Interviewer: The target is the thiol:disulfide interchange protein DsbA from Oxalobacteraceae: MLPFRVCNALEPGFENWIRQQGDRIVVRRVHFPYTGPNDPEAHLYLTLEALGKVDQMHAKIFKAVHVDRIRLNKDEAIIDWVAKNGIDRATFLNAWNSFGVNTKLRQLARITAAYGIDSAPALVIDGRYMTSPAAVGAKLAPRDRAALFDATLQVATVLVDKAAQSK

The starting nanobody, numbered sequentially rather than by an antibody scheme, is: QVQLQESGGGLVQAGGSLRLSCAASGTIFSRLFLGWYRQAPGKEREFVATILSNGFTIYADSVKGRFTISRDNAKNTVYLQMNSLKPEDTAVYYCAVLGFTYNEYDYWGQGTQVTVSS

Folding the sequences together gives this model.
Amino acid sequence: MLPFRVCNALEPGFENWIRQQGDRIVVRRVHFPYTGPNDPEAHLYLTLEALGKVDQMHAKIFKAVHVDRIRLNKDEAIIDWVAKNGIDRATFLNAWNSFGVNTKLRQLARITAAYGIDSAPALVIDGRYMTSPAAVGAKLAPRDRAALFDATLQVATVLVDKAAQSK
Amino acid sequence: QVQLQESGGGLVQAGGSLRLSCAASGTIFSRLFLGWYRQAPGKEREFVATILSNGFTIYADSVKGRFTISRDNAKNTVYLQMNSLKPEDTAVYYCAVLGFTYNEYDYWGQGTQVTVSS
């Protein structure tokens, strides 16, 4: 089973593509650190991942930010919000402050910068192959975003095949 | 590194056909992502077609239905079959090995001239 990382969600076609890959991949979704190595939203997602709570909380975070207009852009606001939304404050803080989460946050920011990933979404396959709609589109002339994303997923399929063959 | 050599260009009348070939050496051909690009005088190089290592093909809208990219792994060769040629297809055609990931380079052939007369 190959590790597969996504910086922010792709369009709905991505979920169908994941199902088509089946047991060949294990998908990990990560938040692109738009504000650098201290990005509060990336820190939040990495903490939720450490607690196994990403699936539980993702929809609540989306609603809070985009429907309720709550700003989750500062540490205290995030911690307070999480505590009100089903995760024990002390448990969350312990993970939030952990060596493991903070190391991952610094590594994520460094990796996205070092690979030249300047926007979301981006695909990291087996820790070796970094691609994106931007990287694929720079070489092709897709007529619209749907064609671009389809081409990106076709490239991703081949990169998964390459990774599986070299194991 | 990868070396690419195009052939099959020439002069053809509108509505005619040509087949371009590109021989590759210096690496494992069956793993390559291969493509064709073209550059008309005074224009930037533009994408024409690509074939992925698993055989998936992608075409520029301007050539869909008229051009077909294919590969023969036994001969280490990629082809571009060009049918229903138009004067607008006149360009230098380049074979390429494409890198679709960050930190990969593309490799280019020398180009072959295709001229479509009206």

Designer: All the structures and binding outcomes here are computed, and none is measured.

Interviewer: What happens with lysine in place of Thr101 and valine in place of Glu104, in the binder's CDR3 loop?

Designer: The mutant ranks far lower than the start, which remains the incumbent. Thr101 rests against target Tyr129, Met130 and Leu159, while Glu104 hardly reaches the target. Lysine may suit that greasy patch poorly, but the model cannot place this mutant reliably.

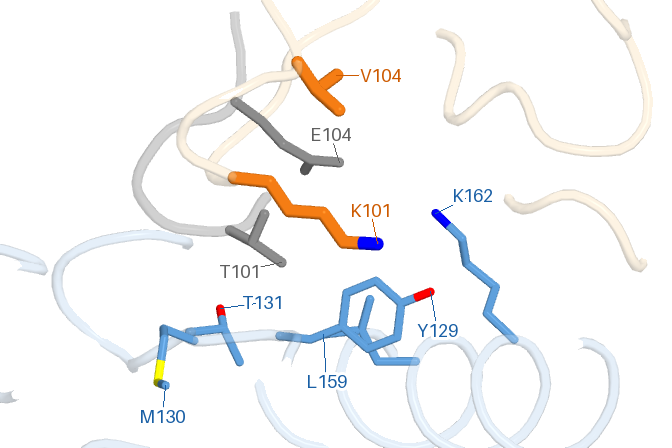
Lys101 and Val104 overlaid on the starting pose near target Tyr129 and Lys162, with old side chains gray, new ones orange and target residues blue. Here and below, any dashes link polar atoms that lie close in one sampled model; some don't hold up in repeat predictions, and the text doesn't count them.

Interviewer: And isoleucine in place of Leu52, methionine in place of Phe56, asparagine in place of Thr101 and phenylalanine in place of Tyr102?

Designer: Predicted binding is much weaker. In CDR2, Leu52 covers target Gln154, Val155 and Val158, and Phe56 also meets Gln154. The binder's Tyr102 hydrogen-bonds to target Met130 and Ser132. Without a trustworthy mutant pose, I cannot say which contacts suffer.

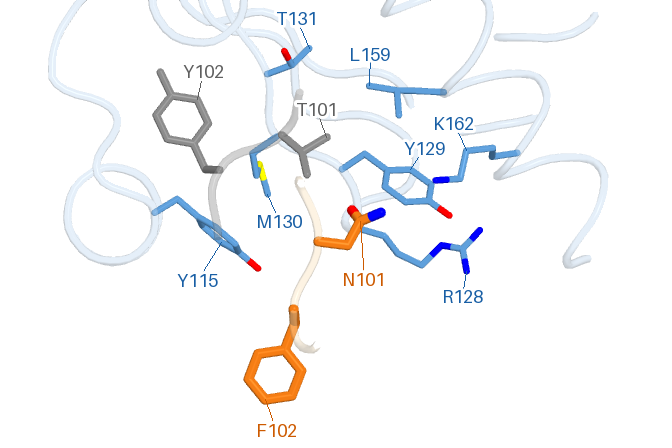
Phe102 and Asn101 overlaid on the starting pose, beside target Tyr129 and Met130.

Interviewer: What about tryptophan in place of Phe33, glutamine in place of Asn54, tyrosine in place of Phe56 and isoleucine in place of Thr101?

Designer: It ranks far lower. The binder's Phe33, in CDR1, and Asn54 both touch Val158 on a target helix. Larger side chains might crowd it, though no dependable pose shows this.

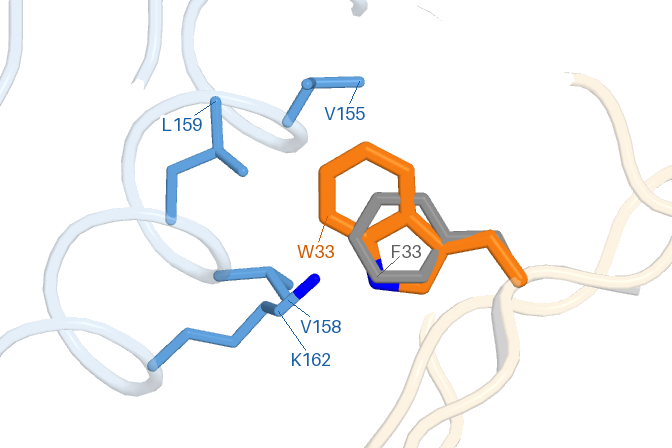
Trp33 overlaid on the starting pose, near target Val155 and Val158.

Interviewer: Methionine in place of Phe33 and phenylalanine in place of Ile58?

Designer: Predicted affinity rises, and this becomes the incumbent. Met33 still touches target Val158, while Phe58 keeps target Leu140 and trades Ala151 for Pro142. The binder's Thr50 now meets Leu140 too, and its Glu104 forms a salt bridge with target Lys162. Fuller burial of Leu140 may help, but neither substitution can be credited alone.

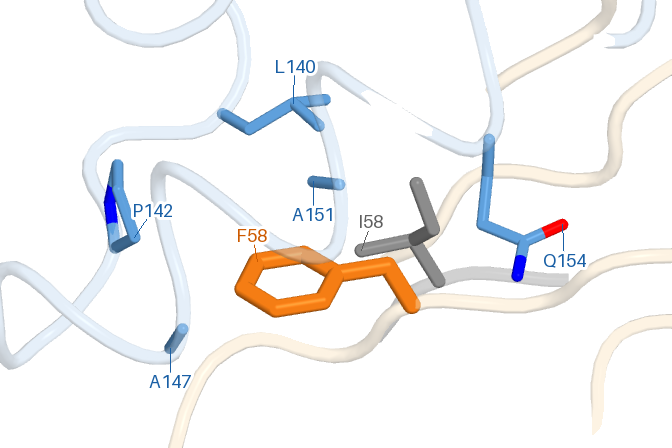
Phenylalanine in place of Ile58, near target Leu140, Pro142 and Ala151.

Interviewer: On that background, phenylalanine in place of Asn54 and proline in place of Gly99?

Designer: By the model, it is far less likely to bind. Asn54 touches target Val158, and the Gly99 backbone hydrogen-bonds to target Lys139. Proline could distort CDR3, or phenylalanine could crowd the helix; the pose is too uncertain to tell.

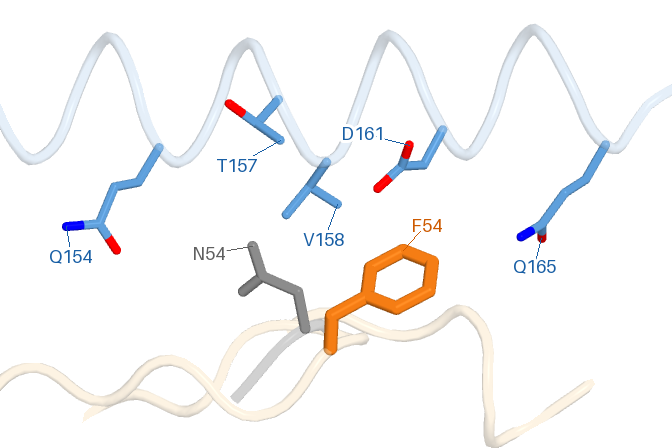
Phenylalanine in place of Asn54, near target Thr157 and Val158.

Interviewer: Take phenylalanine in place of Leu52, leucine in place of Phe56, valine in place of Phe100 and leucine in place of Tyr102.

Designer: Predicted affinity falls sharply. Phe52 trades target Val158 for Ala151, while Leu56 stays on target Gln154. Val100 and Leu102 preserve their backbone bonds to the target strand, but Val100 loses target Leu140, and Leu102 touches only target Met130. The binder's Gly99 bond also disappears. Thinner packing may contribute.

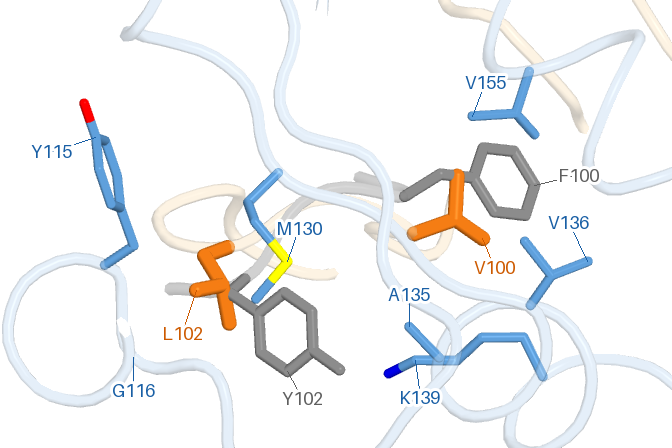
The new Val100 and Leu102, with target Met130, Val136 and Lys139.

Interviewer: Glutamate in place of Leu52 and proline in place of Asn54?

Designer: This ranks far below the incumbent. Both original residues lie against target Val158. No reliable pose emerges, but burying a charge there would plausibly be costly, and proline may bend CDR2.

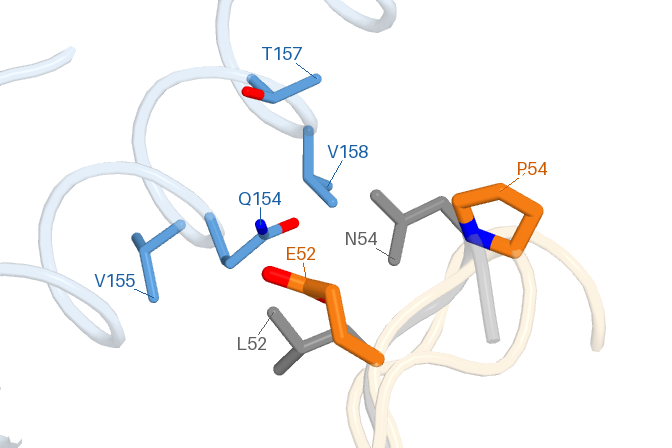
Glu52 and Pro54 overlaid on the incumbent's pose, near target Val155 and Val158.

Interviewer: How about valine in place of Asn54 and histidine in place of Phe56?

Designer: Predicted binding is far weaker. Yet Val54 still meets target Val158, and His56 still meets target Gln154, so the contacts do not explain it.

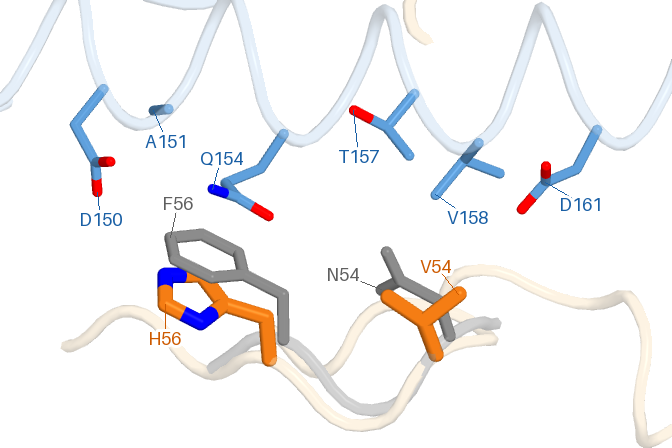
The new Val54 and His56, with target Gln154 and Val158.

Interviewer: Serine in place of Thr50, arginine in place of Ser53, aspartate in place of Gly99 and aspartate in place of Glu104?

Designer: The mutant ranks much lower. Shorter side chains could cost Thr50's contact with target Leu140 and Glu104's bridge to target Lys162. Ser53 only grazes the target, while Gly99 supplies a backbone bond. With no settled pose, the cause stays open.

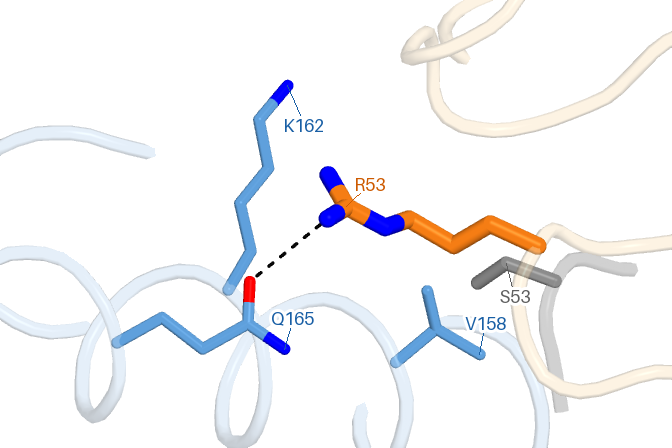
Arginine in place of Ser53, near target Val158 and Lys162.

Interviewer: What of leucine in place of Ser53 and aspartate in place of Thr101?

Designer: Predicted affinity falls. Leu53 gains packing against target Val158. Asp101 keeps target Tyr129 and hydrogen-bonds to the Met130 backbone, but gives up threonine's packing against Met130 and Leu159. The new bond may not repay placing a charge in that patch.

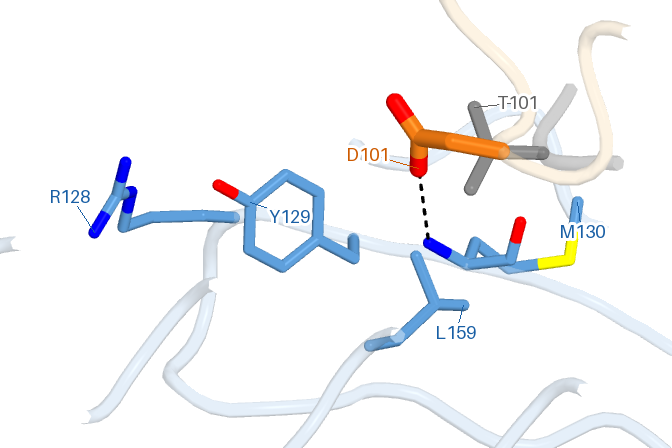
Aspartate in place of Thr101, near target Tyr129, Met130 and Leu159.

Interviewer: Consider tyrosine in place of Met33, serine in place of Phe56, leucine in place of Phe58 and aspartate in place of Phe100.

Designer: The model finds it much less likely to bind. Three interface rings go, including Phe100, which nestles among target Val136, Lys139, Leu140 and Val155. Aspartate seems ill suited to that largely nonpolar pocket, although I have no credible pose to check.

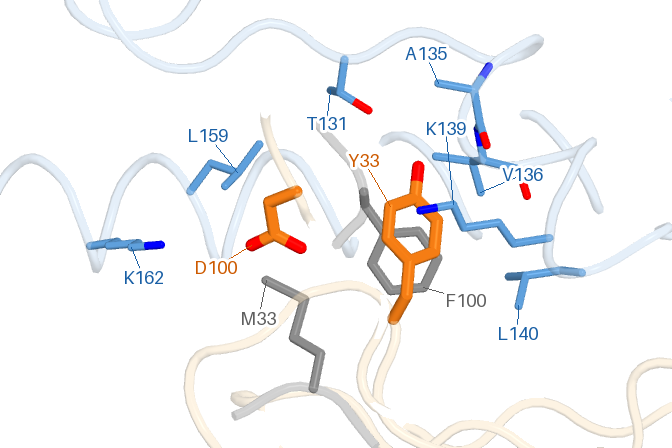
Asp100 and Tyr33 overlaid on the incumbent's pose, near target Val136, Leu140 and Leu159.

Interviewer: Phenylalanine in place of Met33, arginine in place of Ser53, lysine in place of Asn54 and aspartate in place of Glu104?

Designer: It ranks lower. Phe33 adds target Val155 and Arg53 hydrogen-bonds to target Gln154. However, binder positions 52 and 54 let go of target Val158, and Asp104 loses the bridge to target Lys162. Those losses may outweigh the gains.

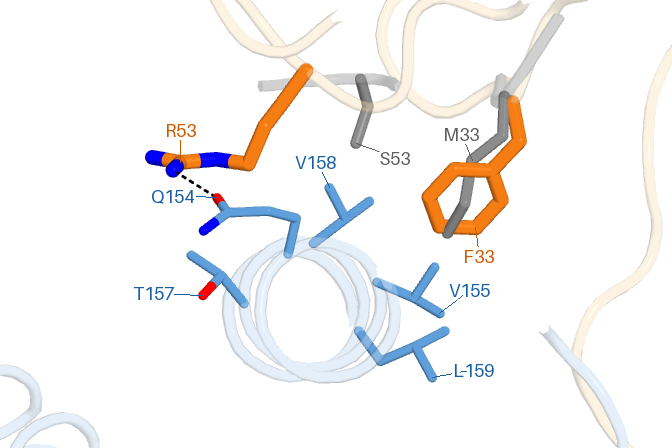
Arg53 and Phe33 near target Gln154 and Val158, with the old binder overlaid on the new pose.

Interviewer: And glutamine in place of Phe58 with leucine in place of Thr101?

Designer: Predicted binding is weaker. Gln58 merely brushes target Leu140 and Pro142, and Leu101 loses target Met130. The binder's Glu104 bridge goes, though its Asn54 gains a hydrogen bond to target Gln154. Reduced nonpolar cover is a plausible cause.

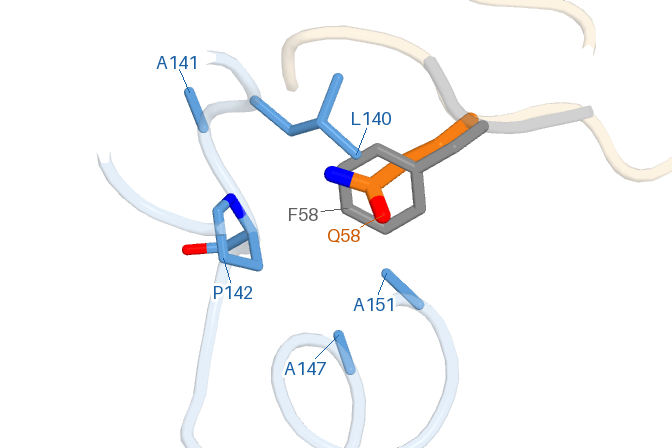
Glutamine in place of Phe58, near target Leu140 and Pro142.

Interviewer: Arginine in place of Ser53 and valine in place of Phe100?

Designer: That is less likely to bind, by the model. Arg53 reaches target Val158 but brings its positive charge near target Lys162. Val100 falls short of target Leu140, the binder's Met33 shifts there from Val158, and its Gly99 bond is lost. Repulsion or an underfilled pocket could be responsible.

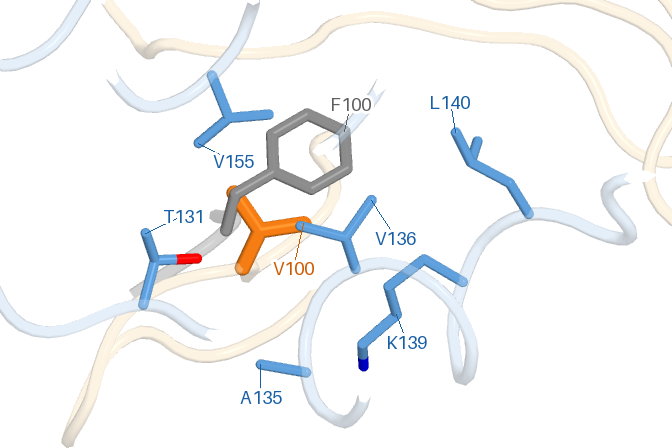
Valine in place of Phe100, near target Val136, Leu140 and Val155.

Interviewer: How about proline in place of Phe56, tyrosine in place of Phe100, leucine in place of Thr101 and arginine in place of Tyr102?

Designer: Predicted affinity falls steeply. Phe56 leans on target Gln154, and binder residues 100 to 102 run along the target strand from Tyr129 to Thr131. A hydroxyl at 100 or a charge at 102 could disturb the packing, and proline could reshape CDR2, but the model offers no firm pose to decide among them.

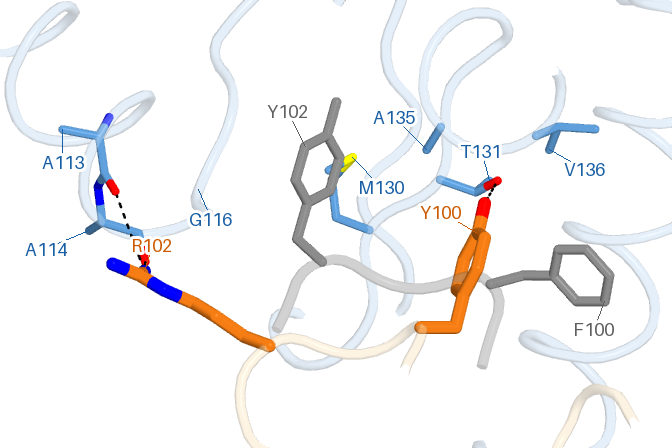
The new Tyr100 and Arg102, with target Gly116, Met130 and Val136.

Interviewer: What about leucine in place of Arg31, asparagine in place of Phe56, serine in place of Gly99 and leucine in place of Tyr102?

Designer: Predicted binding is stronger, making this the incumbent. Leu31, like the arginine, only skims target Gln165. Asn56 replaces packing against target Gln154 with a hydrogen bond. Leu102 loses the bond to target Ser132 but keeps its backbone bond to Met130, and touches target Ile117 and Ala135. The binder's Asn103 gains hydrogen bonds to the backbones of target Arg128 and Met130.

These new bonds may outweigh losing Glu104's bridge and position 99's bond to target Lys139. Leu102 also appears in a much lower-ranked mutant, so the credit belongs to the combination.

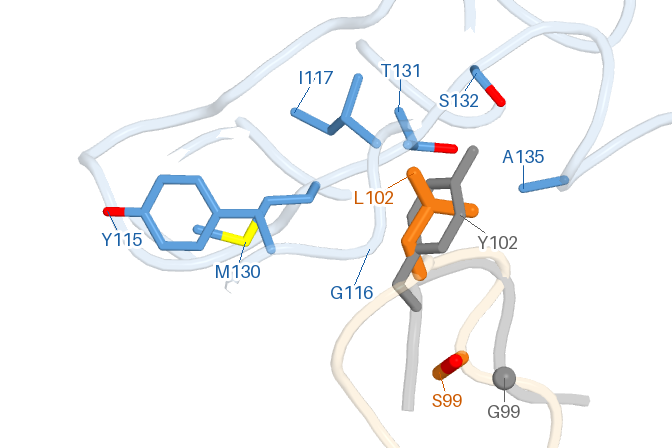
The new Leu102 and Ser99, with target Ile117, Met130 and Ala135.

Interviewer: Which design ranks highest overall?

Designer: That last mutant, which carries Leu31, Met33, Asn56, Phe58, Ser99 and Leu102. It ranks far higher than the start, and its interface is predicted with moderate confidence. Its sequence is: QVQLQESGGGLVQAGGSLRLSCAASGTIFSLLMLGWYRQAPGKEREFVATILSNGNTFYADSVKGRFTISRDNAKNTVYLQMNSLKPEDTAVYYCAVLSFTLNEYDYWGQGTQVTVSS

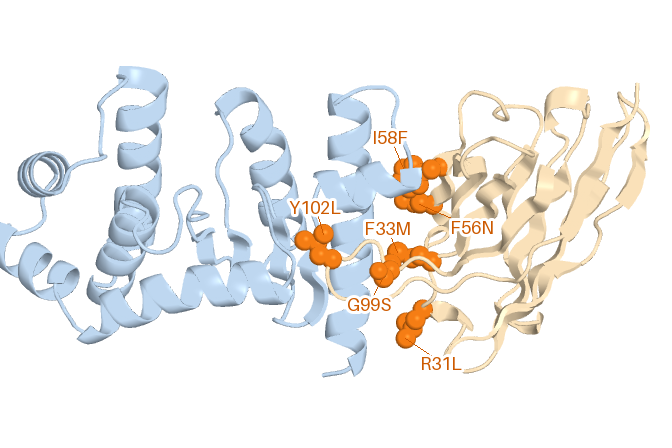
The whole final complex, with the target pale blue, the binder pale orange and side chains that differ from the start as orange spheres.

Interviewer: So what does this target want from a binder?

Designer: The predictions favor a CDR3 that hydrogen-bonds along the target strand from Arg128 to Thr131, through binder positions 100, 102 and 103. Around those bonds, they favor phenylalanine at 100 in the pocket by target Val136, Leu140 and Val155, a compact, uncharged threonine at 101, and nonpolar bulk at 102 against target Met130.

They also favor covering target Leu140 with the binder's Phe47, Thr50 and Phe58, and target Val158 with Met33, Leu52 and Asn54. Polar partners complete the site: the binder's Asn56 for target Gln154, and its Tyr37 and Asp106 for target Lys139.

They disfavor charges at binder positions 52, 53, 100 and 101, proline at 54, 56 or 99, and smaller side chains at 58 or 100. Because every mutant combines substitutions, each of these preferences is an inference.